User: Which surface does this nanobody cover on its target, a tetratricopeptide repeat protein from the Burkholderia cepacia complex?

Target: MIVGSCACQKSLDYFDKALKLNPDQPFVYFNRARAYETLGDINASIADLERCLTYDPDDALSAKIKERVAQLRARL

Starting nanobody: EVQLQESGGGLVQAGGSLRLSCAASGRTSFIYAIGWFRQAPGKEREFVAEINLFGGSTYYADSVKGRFTISRDNAKNTVYLQMNSLKPEDTAVYYCAAGIIMDDDYAYWGQGTQVTVSS

Co-folded model of the target and the binder:
């Protein structure tokens, strides 16, 4: 298991600063989606996951992202 | 897909140093963590060090803390493991591994590089 995979305490400000430096970072959008989900902002979480799809992940990763989006949409 | 290639292994005397490199290629923009693992003959593969590309946090196994340093060079898409004060018990095949988004485990692995520390 990846040791740092549960490091979810980053503030939204941290994500904004990282994306100002380099906006083409799918892993940042993924982590922000997890933060939004924890905060209960399901629509913002979905938007960030969908942004990850714009970076053309392979078929397996795309399917995982789409499945997670569907799970989140069901909570709306 | 992601491909990982280790380099920098070899034979070194106890107390010496080596620097391992892990070069990532392919669809690397989805990588959020790079780790180093090692496996000695007859033993299970064990965690050595990890760098999280989100925020740059580093993690080390207790057995290497203070002796090994993991770092990255964003311009070269490369992660390093600086190994100082090497001991015979550090002898192992060293693997780099990558974790991608949506996964909690390392999905991509290099072929490994041999490190041998002689007494």
């Amino acid at each position: 298991m990846i040791v740092g995979s549960c490091a979810c305490q980053k503030s939204l400000d941290y994500f904004d600063k990282a994306l100002k430096l380099n906006p083409d970072q799918p892993f940042v959008y993924f982590n922000r989606a997890r933060a939004y989900e924890t905060l209960g902002d399901i629509n913002a979480s979905i938007a960030d996951l969908e942004r990850c799809l714009t970076y053309d992940p392979d078929d397996a990763l795309s399917a995982k992202i789409k499945e997670r989006v569907a799970q989140l949409r069901a909570r709306l | 897909e992601v491909q990982l290639q280790e380099s920098g292994g070899g034979l070194v005397q106890a107390g010496g140093s080596l620097r391992l490199s892990c070069a990532a290629s392919g669809r690397t923009s989805f990588i959020y963590a790079i780790g180093w693992f090692r496996q000695a003959p007859g033993k299970e593969r064990e965690f050595v060090a990890e760098i999280n590309l989100f925020g740059g946090s580093t993690y080390y196994a207790d057995s290497v803390k203070g002796r090994f340093t993991i770092s990255r060079d964003n311009a070269k898409n490369t992660v390093y493991l600086q190994m100082n004060s090497l001991k015979p018990e550090d002898t192992a095949v060293y693997y780099c591994a990558a974790g991608i988004i949506m996964d909690d485990d390392y999905a991509y692995w290099g072929q490994g590089t041999q490190v041998t520390v002689s007494s």

Reply: It covers the target's N-terminal loop and a group of helices rich in aromatic side chains, along with their connecting turns. All structures and binding outcomes here are computed predictions, not measurements. Numbering is sequential along each chain, with no antibody scheme, and residues belong to the nanobody unless marked as the target's.

User: How does the first round, F54Y+G99T, fare?

Reply: It ranks lower than the start. F54 in CDR2 lies against target K10, Y14, F15, F27, V28 and N31, while G99 in CDR3 only grazes target I2. The variant cannot be placed reliably, so its contacts offer no explanation.

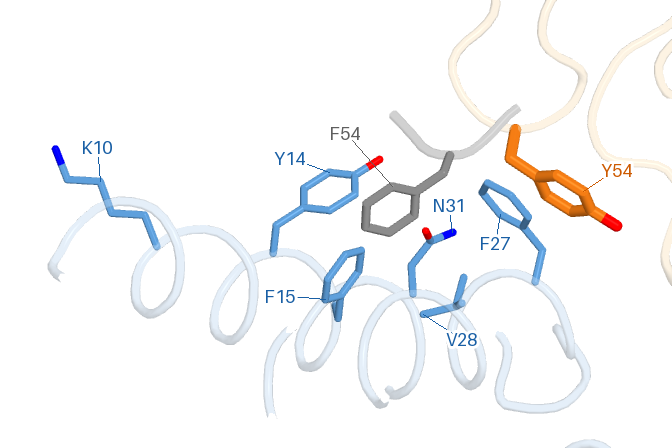
F54Y near target Y14, F15 and F27, with the old side chain gray, the new one orange and target residues blue. Dashes in these pictures mark polar contacts in a single prediction; some don't hold up in repeat predictions, and the text doesn't count them.

User: What about F54H+Y59M, both in CDR2?

Reply: This pair is predicted to bind more weakly than the start. Histidine brings polarity to a largely hydrophobic patch, and methionine replaces a ring resting on target V3 and G4. Either could matter, and the new pose is uncertain.

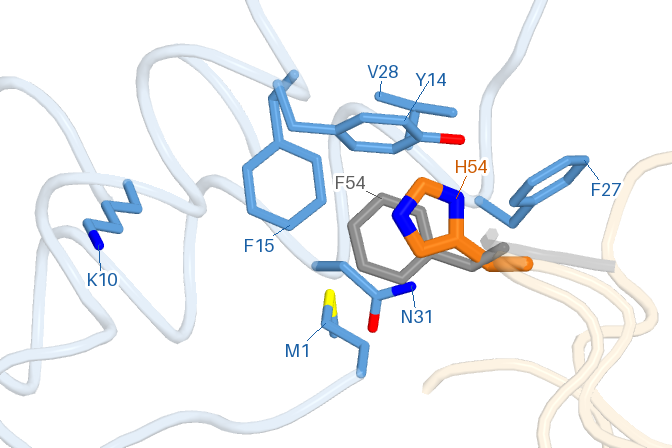
F54H beside target Y14, F15, F27 and V28.

User: And E50L alone?

Reply: It ranks worse. E50 in CDR2 touches target I2 and V3 and hydrogen-bonds to the backbone of target V3 and G4. Leucine's side chain cannot make those bonds, a plausible cost, though no dependable pose confirms it.

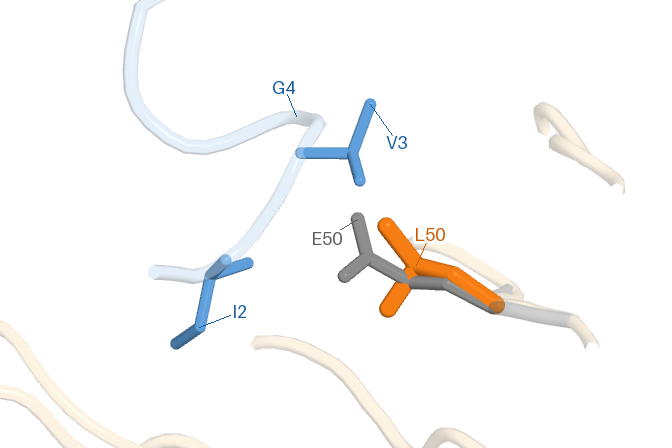
E50L overlaid on the earlier design's pose, with target I2, V3 and G4.

User: What does F30W+I31L do in CDR1?

Reply: It is predicted to diminish binding, so the start remains the best design so far. The nanobody's F30 nestles among target P26, Y55, D56, P57 and L61, while I31 just brushes target F27. Tryptophan may be too bulky, but the placement is unclear and neither swap is tested alone.

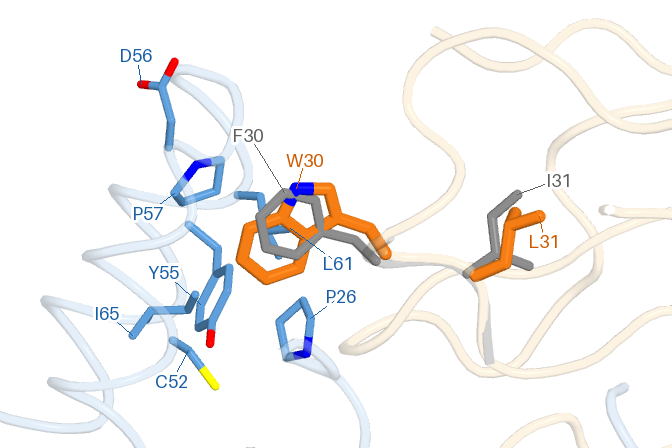
F30W+I31L with target P26, Y55, P57 and L61.

User: How does S29R+D104E compare?

Reply: It ranks higher, and both swaps carry forward. In CDR1, R29 keeps serine's contact with target P26 and reaches target D24, adding a salt bridge and a hydrogen bond to its backbone. In CDR3, the longer E104 retains a backbone bond to target I2 and gains a salt bridge with target K64. Either charge pair may help.

The pose also shifts. The nanobody's F30 gains target F30 and C52, and E1 bonds to target D58, while I101 leaves target F27 and C52 and F54 leaves target K10.

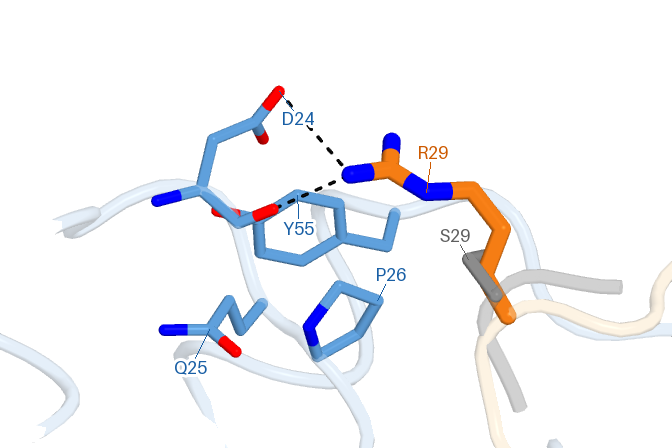
S29R near target D24, Q25 and P26.

User: What happens with R27L in CDR1?

Reply: It ranks far below the best design so far. In the shifted pose, R27 forms a salt bridge with target D56, bonds to its backbone and lies along target P57 and D58. Leucine probably suits this acidic turn poorly, although the variant's position is unresolved.

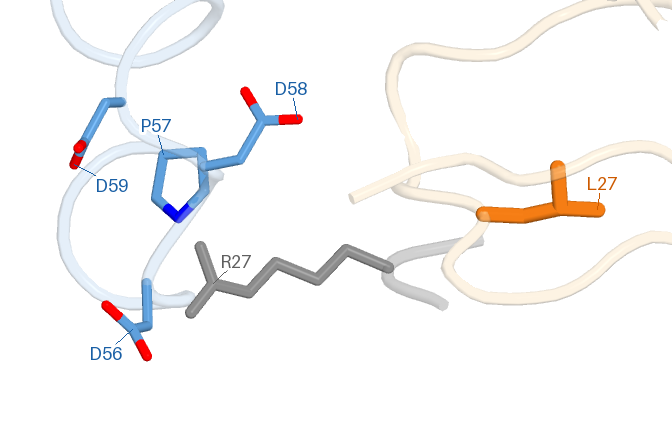
R27L overlaid on the earlier design's pose, beside target D56, P57 and D58.

User: And R27Y?

Reply: Predicted binding is weaker, so R27 stays. Tyrosine can donate a hydrogen bond but lacks arginine's charge for target D56. Without a trustworthy pose, the cause remains open.

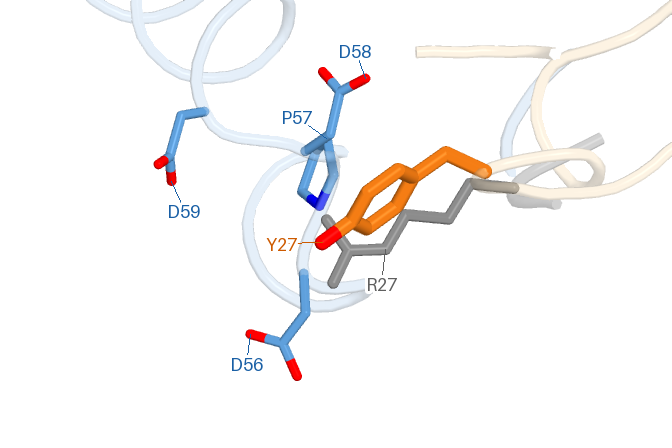
R27Y beside target D56, P57, D58 and D59.

User: What is the effect of D103L in CDR3?

Reply: The design ranks lower. D103, originally paired with target K64, now forms a salt bridge with target R34. Losing that charge pair is a likely cost, though the variant has no well-defined placement.

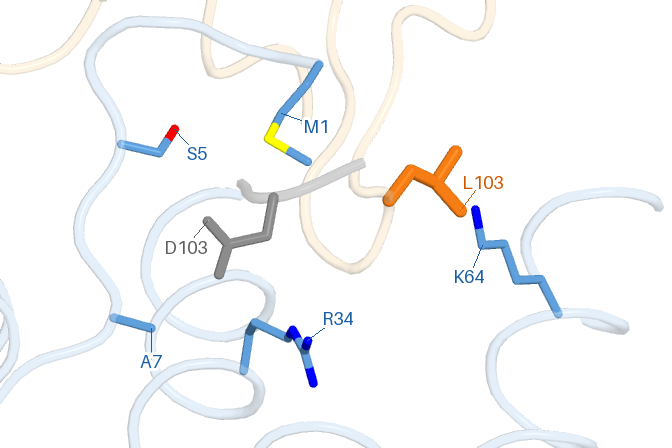
D103L overlaid on the earlier design's pose, with target R34 and K64.

User: How does the round with F30I+Y32H go?

Reply: It is predicted to bind far more weakly. The nanobody's F30 fills a patch formed by target P26, F30, C52, Y55, P57 and L61, and Y32 spans target I2, F15, F27 and N31. Shrinking both CDR1 side chains may remove important packing, but no reliable complex emerges to show it.

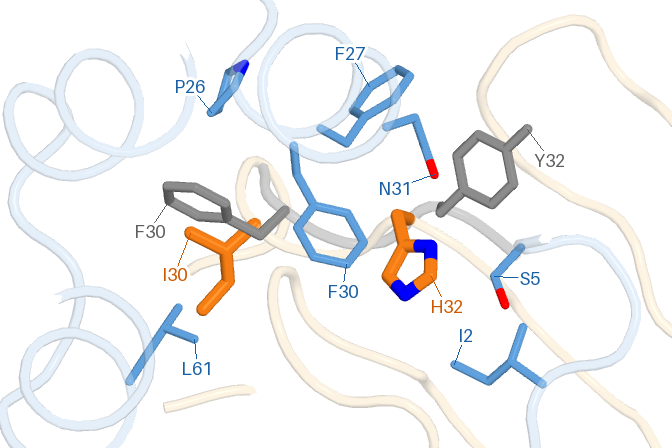
F30I+Y32H among target I2, P26, F27, F30 and L61.

User: What about I101L in CDR3?

Reply: This swap ranks better and is kept. Isoleucine touches target F30 and R34, whereas leucine touches only target F30, and D103 now settles against target R34. Hydrogen bonds from E50 to target G4 and from E104 to target I2 disappear. Moving the side chain's branch point may ease the loop's fit, but the contacts don't clearly explain the gain.

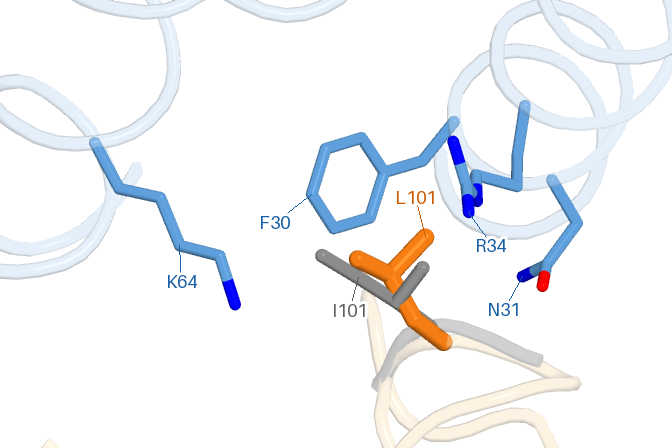
I101L near target F30, N31 and R34.

User: And F54L?

Reply: It is predicted to boost binding greatly and joins the best design so far. Leucine keeps the ring's contacts with target Y14, F15, A18, F27 and V28, and its backbone gains a hydrogen bond to target Y14. Elsewhere, L101 reaches target N31 and E104 forms a salt bridge with target R34. A smaller hydrophobic side chain may let CDR2 sit more comfortably against these aromatic rings.

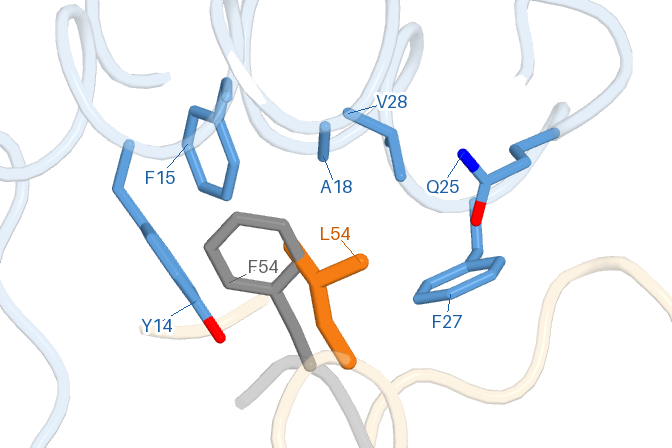
F54L among target Y14, F15, A18, F27 and V28.

User: Where does Y32T+G99D land?

Reply: It ranks far worse. Threonine removes the ring that touches target I2, F15, F27 and N31, while aspartate puts a charge close to the hydrophobic target I2. Both could hurt, but the modelled arrangement is too uncertain to say.

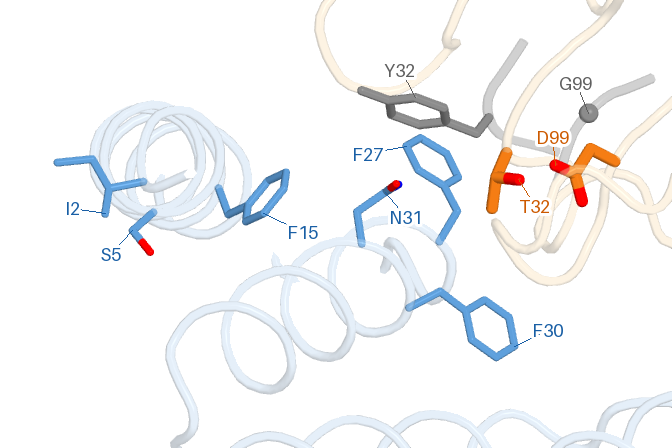
Y32T+G99D with target I2, F15, F27 and N31.

User: What comes of E50I+D103W?

Reply: Binding is predicted to be much weaker. I50 has no stable contact, giving up glutamate's packing and its bond to the backbone of target V3. W103 lies against target R34 and A35 but forfeits the salt bridge. Y32 also loses target N31, and M102 loses target A7 and A35. Hydrophobic bulk seems a poor substitute for these polar links, though the swaps' shares are unknown.

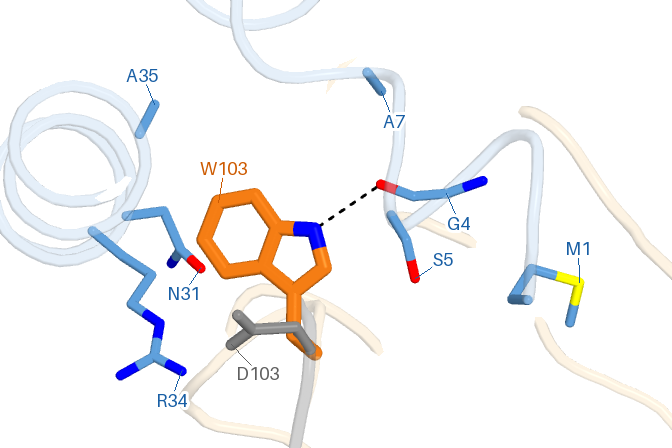
D103W near target N31, R34 and A35.

User: How about A33D+D105N?

Reply: That pair ranks lower. A33 in CDR1 touches target I2, and D105 in CDR3 bonds to the backbone of target M1, but neither replacement holds a lasting contact. E50 also lets go of target V3, and L54 loses its bond to target Y14. The pattern suggests a looser hold on the target's N-terminal loop.

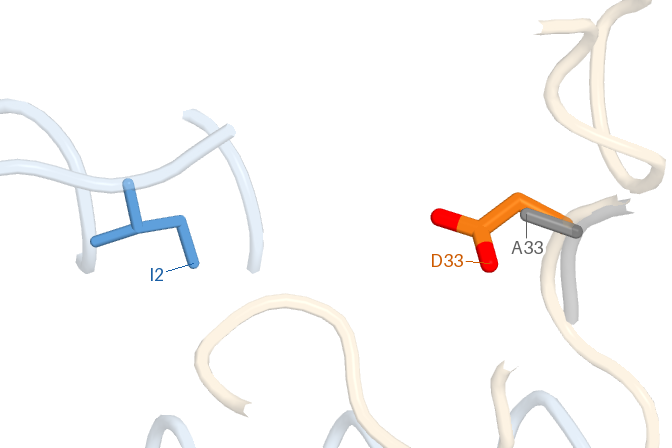
A33D beside target I2.

User: What does R27H+I100L give?

Reply: It is predicted to bind more tightly, and both swaps are kept. H27 touches only target D58, giving up arginine's bonds to target D56. In CDR3, L100 preserves the contact with target F30 and the backbone bond to target N31 while adding target L61. L54 loses target V28 and its bond to target Y14. The new packing may outweigh these losses, but neither swap is isolated. The salt bridge at 27 is evidently dispensable in this combination.

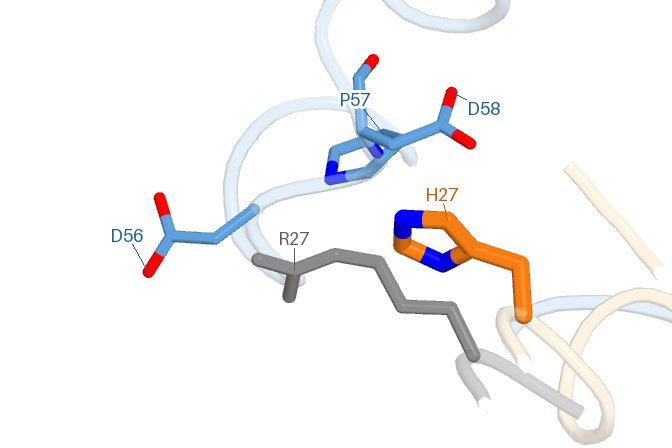
R27H beside target D56, P57 and D58.

User: And L101Y+M102W in CDR3?

Reply: It ranks far lower. Y101 keeps target F30 and R34 but loses target N31. Like methionine, W102 touches target S5, C6, A7 and F15, and it trades packing against target A35 for target C8, S11 and N31. New contacts also appear elsewhere, so the contacts don't explain the drop, although two large rings might strain the loop.

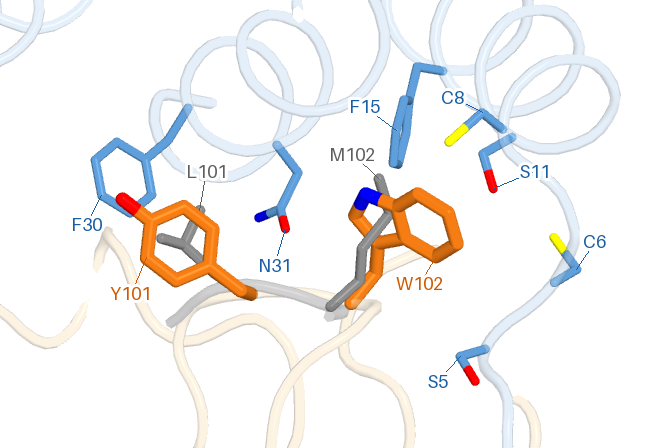
L101Y+M102W with target C6, C8, S11, F15 and F30.

User: How does F30Y+L54I turn out?

Reply: It is predicted to diminish binding sharply. Y30 gains a hydrogen bond to the backbone of target C52 but loses target Y55. I54 exchanges target A18 for V28 and bonds through its backbone to target Y14. Meanwhile, Y32 loses packing against target F27, as does M102 against target S5 and C6. Burying a hydroxyl or branching nearer the backbone may cost more than the added hydrogen bonds return.

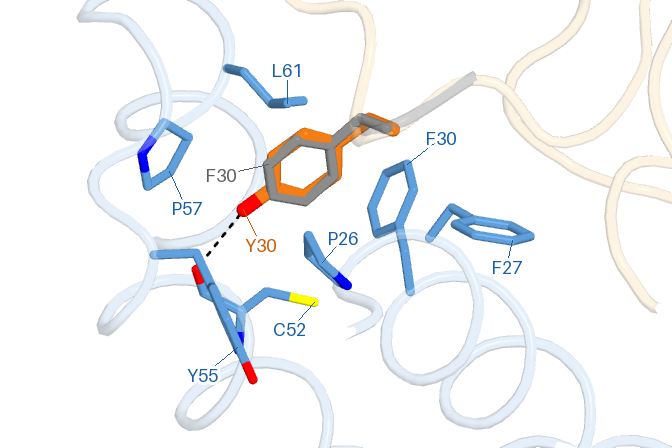
F30Y among target P26, F30, C52, Y55 and L61.

User: What about L54Y?

Reply: It ranks worse, so leucine stays. Tyrosine keeps target Y14, F15 and F27 but loses target A18, and Y59 slips off target V3. Together with leucine's advantage over phenylalanine, this suggests that a ring fits the site less well.

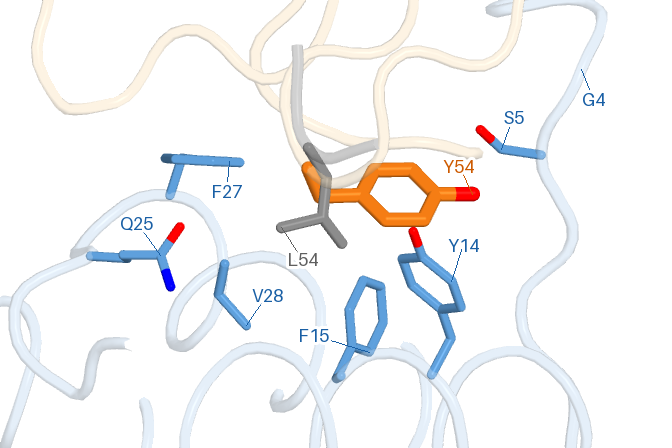
L54Y near target Y14, F15 and F27.

User: Which design is best overall?

Reply: The one carrying R27H+S29R+F54L+I100L+I101L+D104E. It ranks far higher than the start, and its interface is predicted with confidence.

Final nanobody: EVQLQESGGGLVQAGGSLRLSCAASGHTRFIYAIGWFRQAPGKEREFVAEINLLGGSTYYADSVKGRFTISRDNAKNTVYLQMNSLKPEDTAVYYCAAGLLMDEDYAYWGQGTQVTVSS

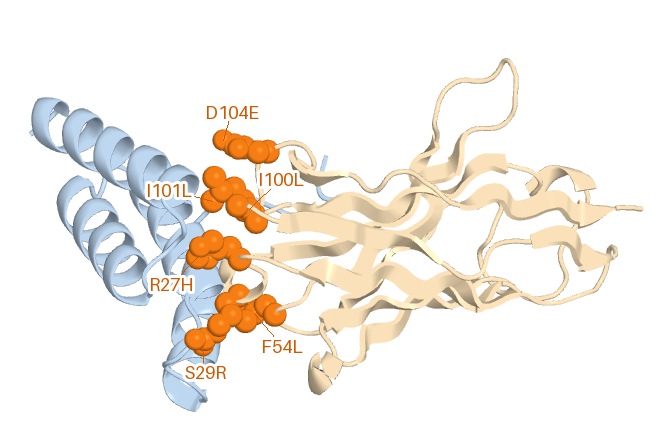
The whole final complex, with the target pale blue, the nanobody pale orange and side chains that differ from the start as orange spheres.

User: What does this target want from a binder?

Reply: The predictions favor a hydrophobic center with carefully sized side chains. The nanobody's F30 covers the patch around target P26, F30 and L61, and Y32 links target I2 to target F15 and F27. Leucine suits 54, against target Y14, F15 and A18, and 101, against target F30, each supported by a single swap. L100 and the flexible M102 complete the packing, though they are tested only in paired swaps.

Around that center, the predictions favor polar partners: arginine at 29 for target D24, acidic side chains at 103 and 104 for target R34, and E50 and D105 for the backbone of the target's N-terminal loop. Position 27 accepts arginine, or histidine alongside L100.

They disfavor leucine or tyrosine at 27, hydrophobic replacements at 50 and 103, and rings at 54. Paired swaps also caution against replacing the nanobody's F30 or Y32, adding acidic groups near target I2, and putting large aromatics at 101 and 102, even when these add contacts.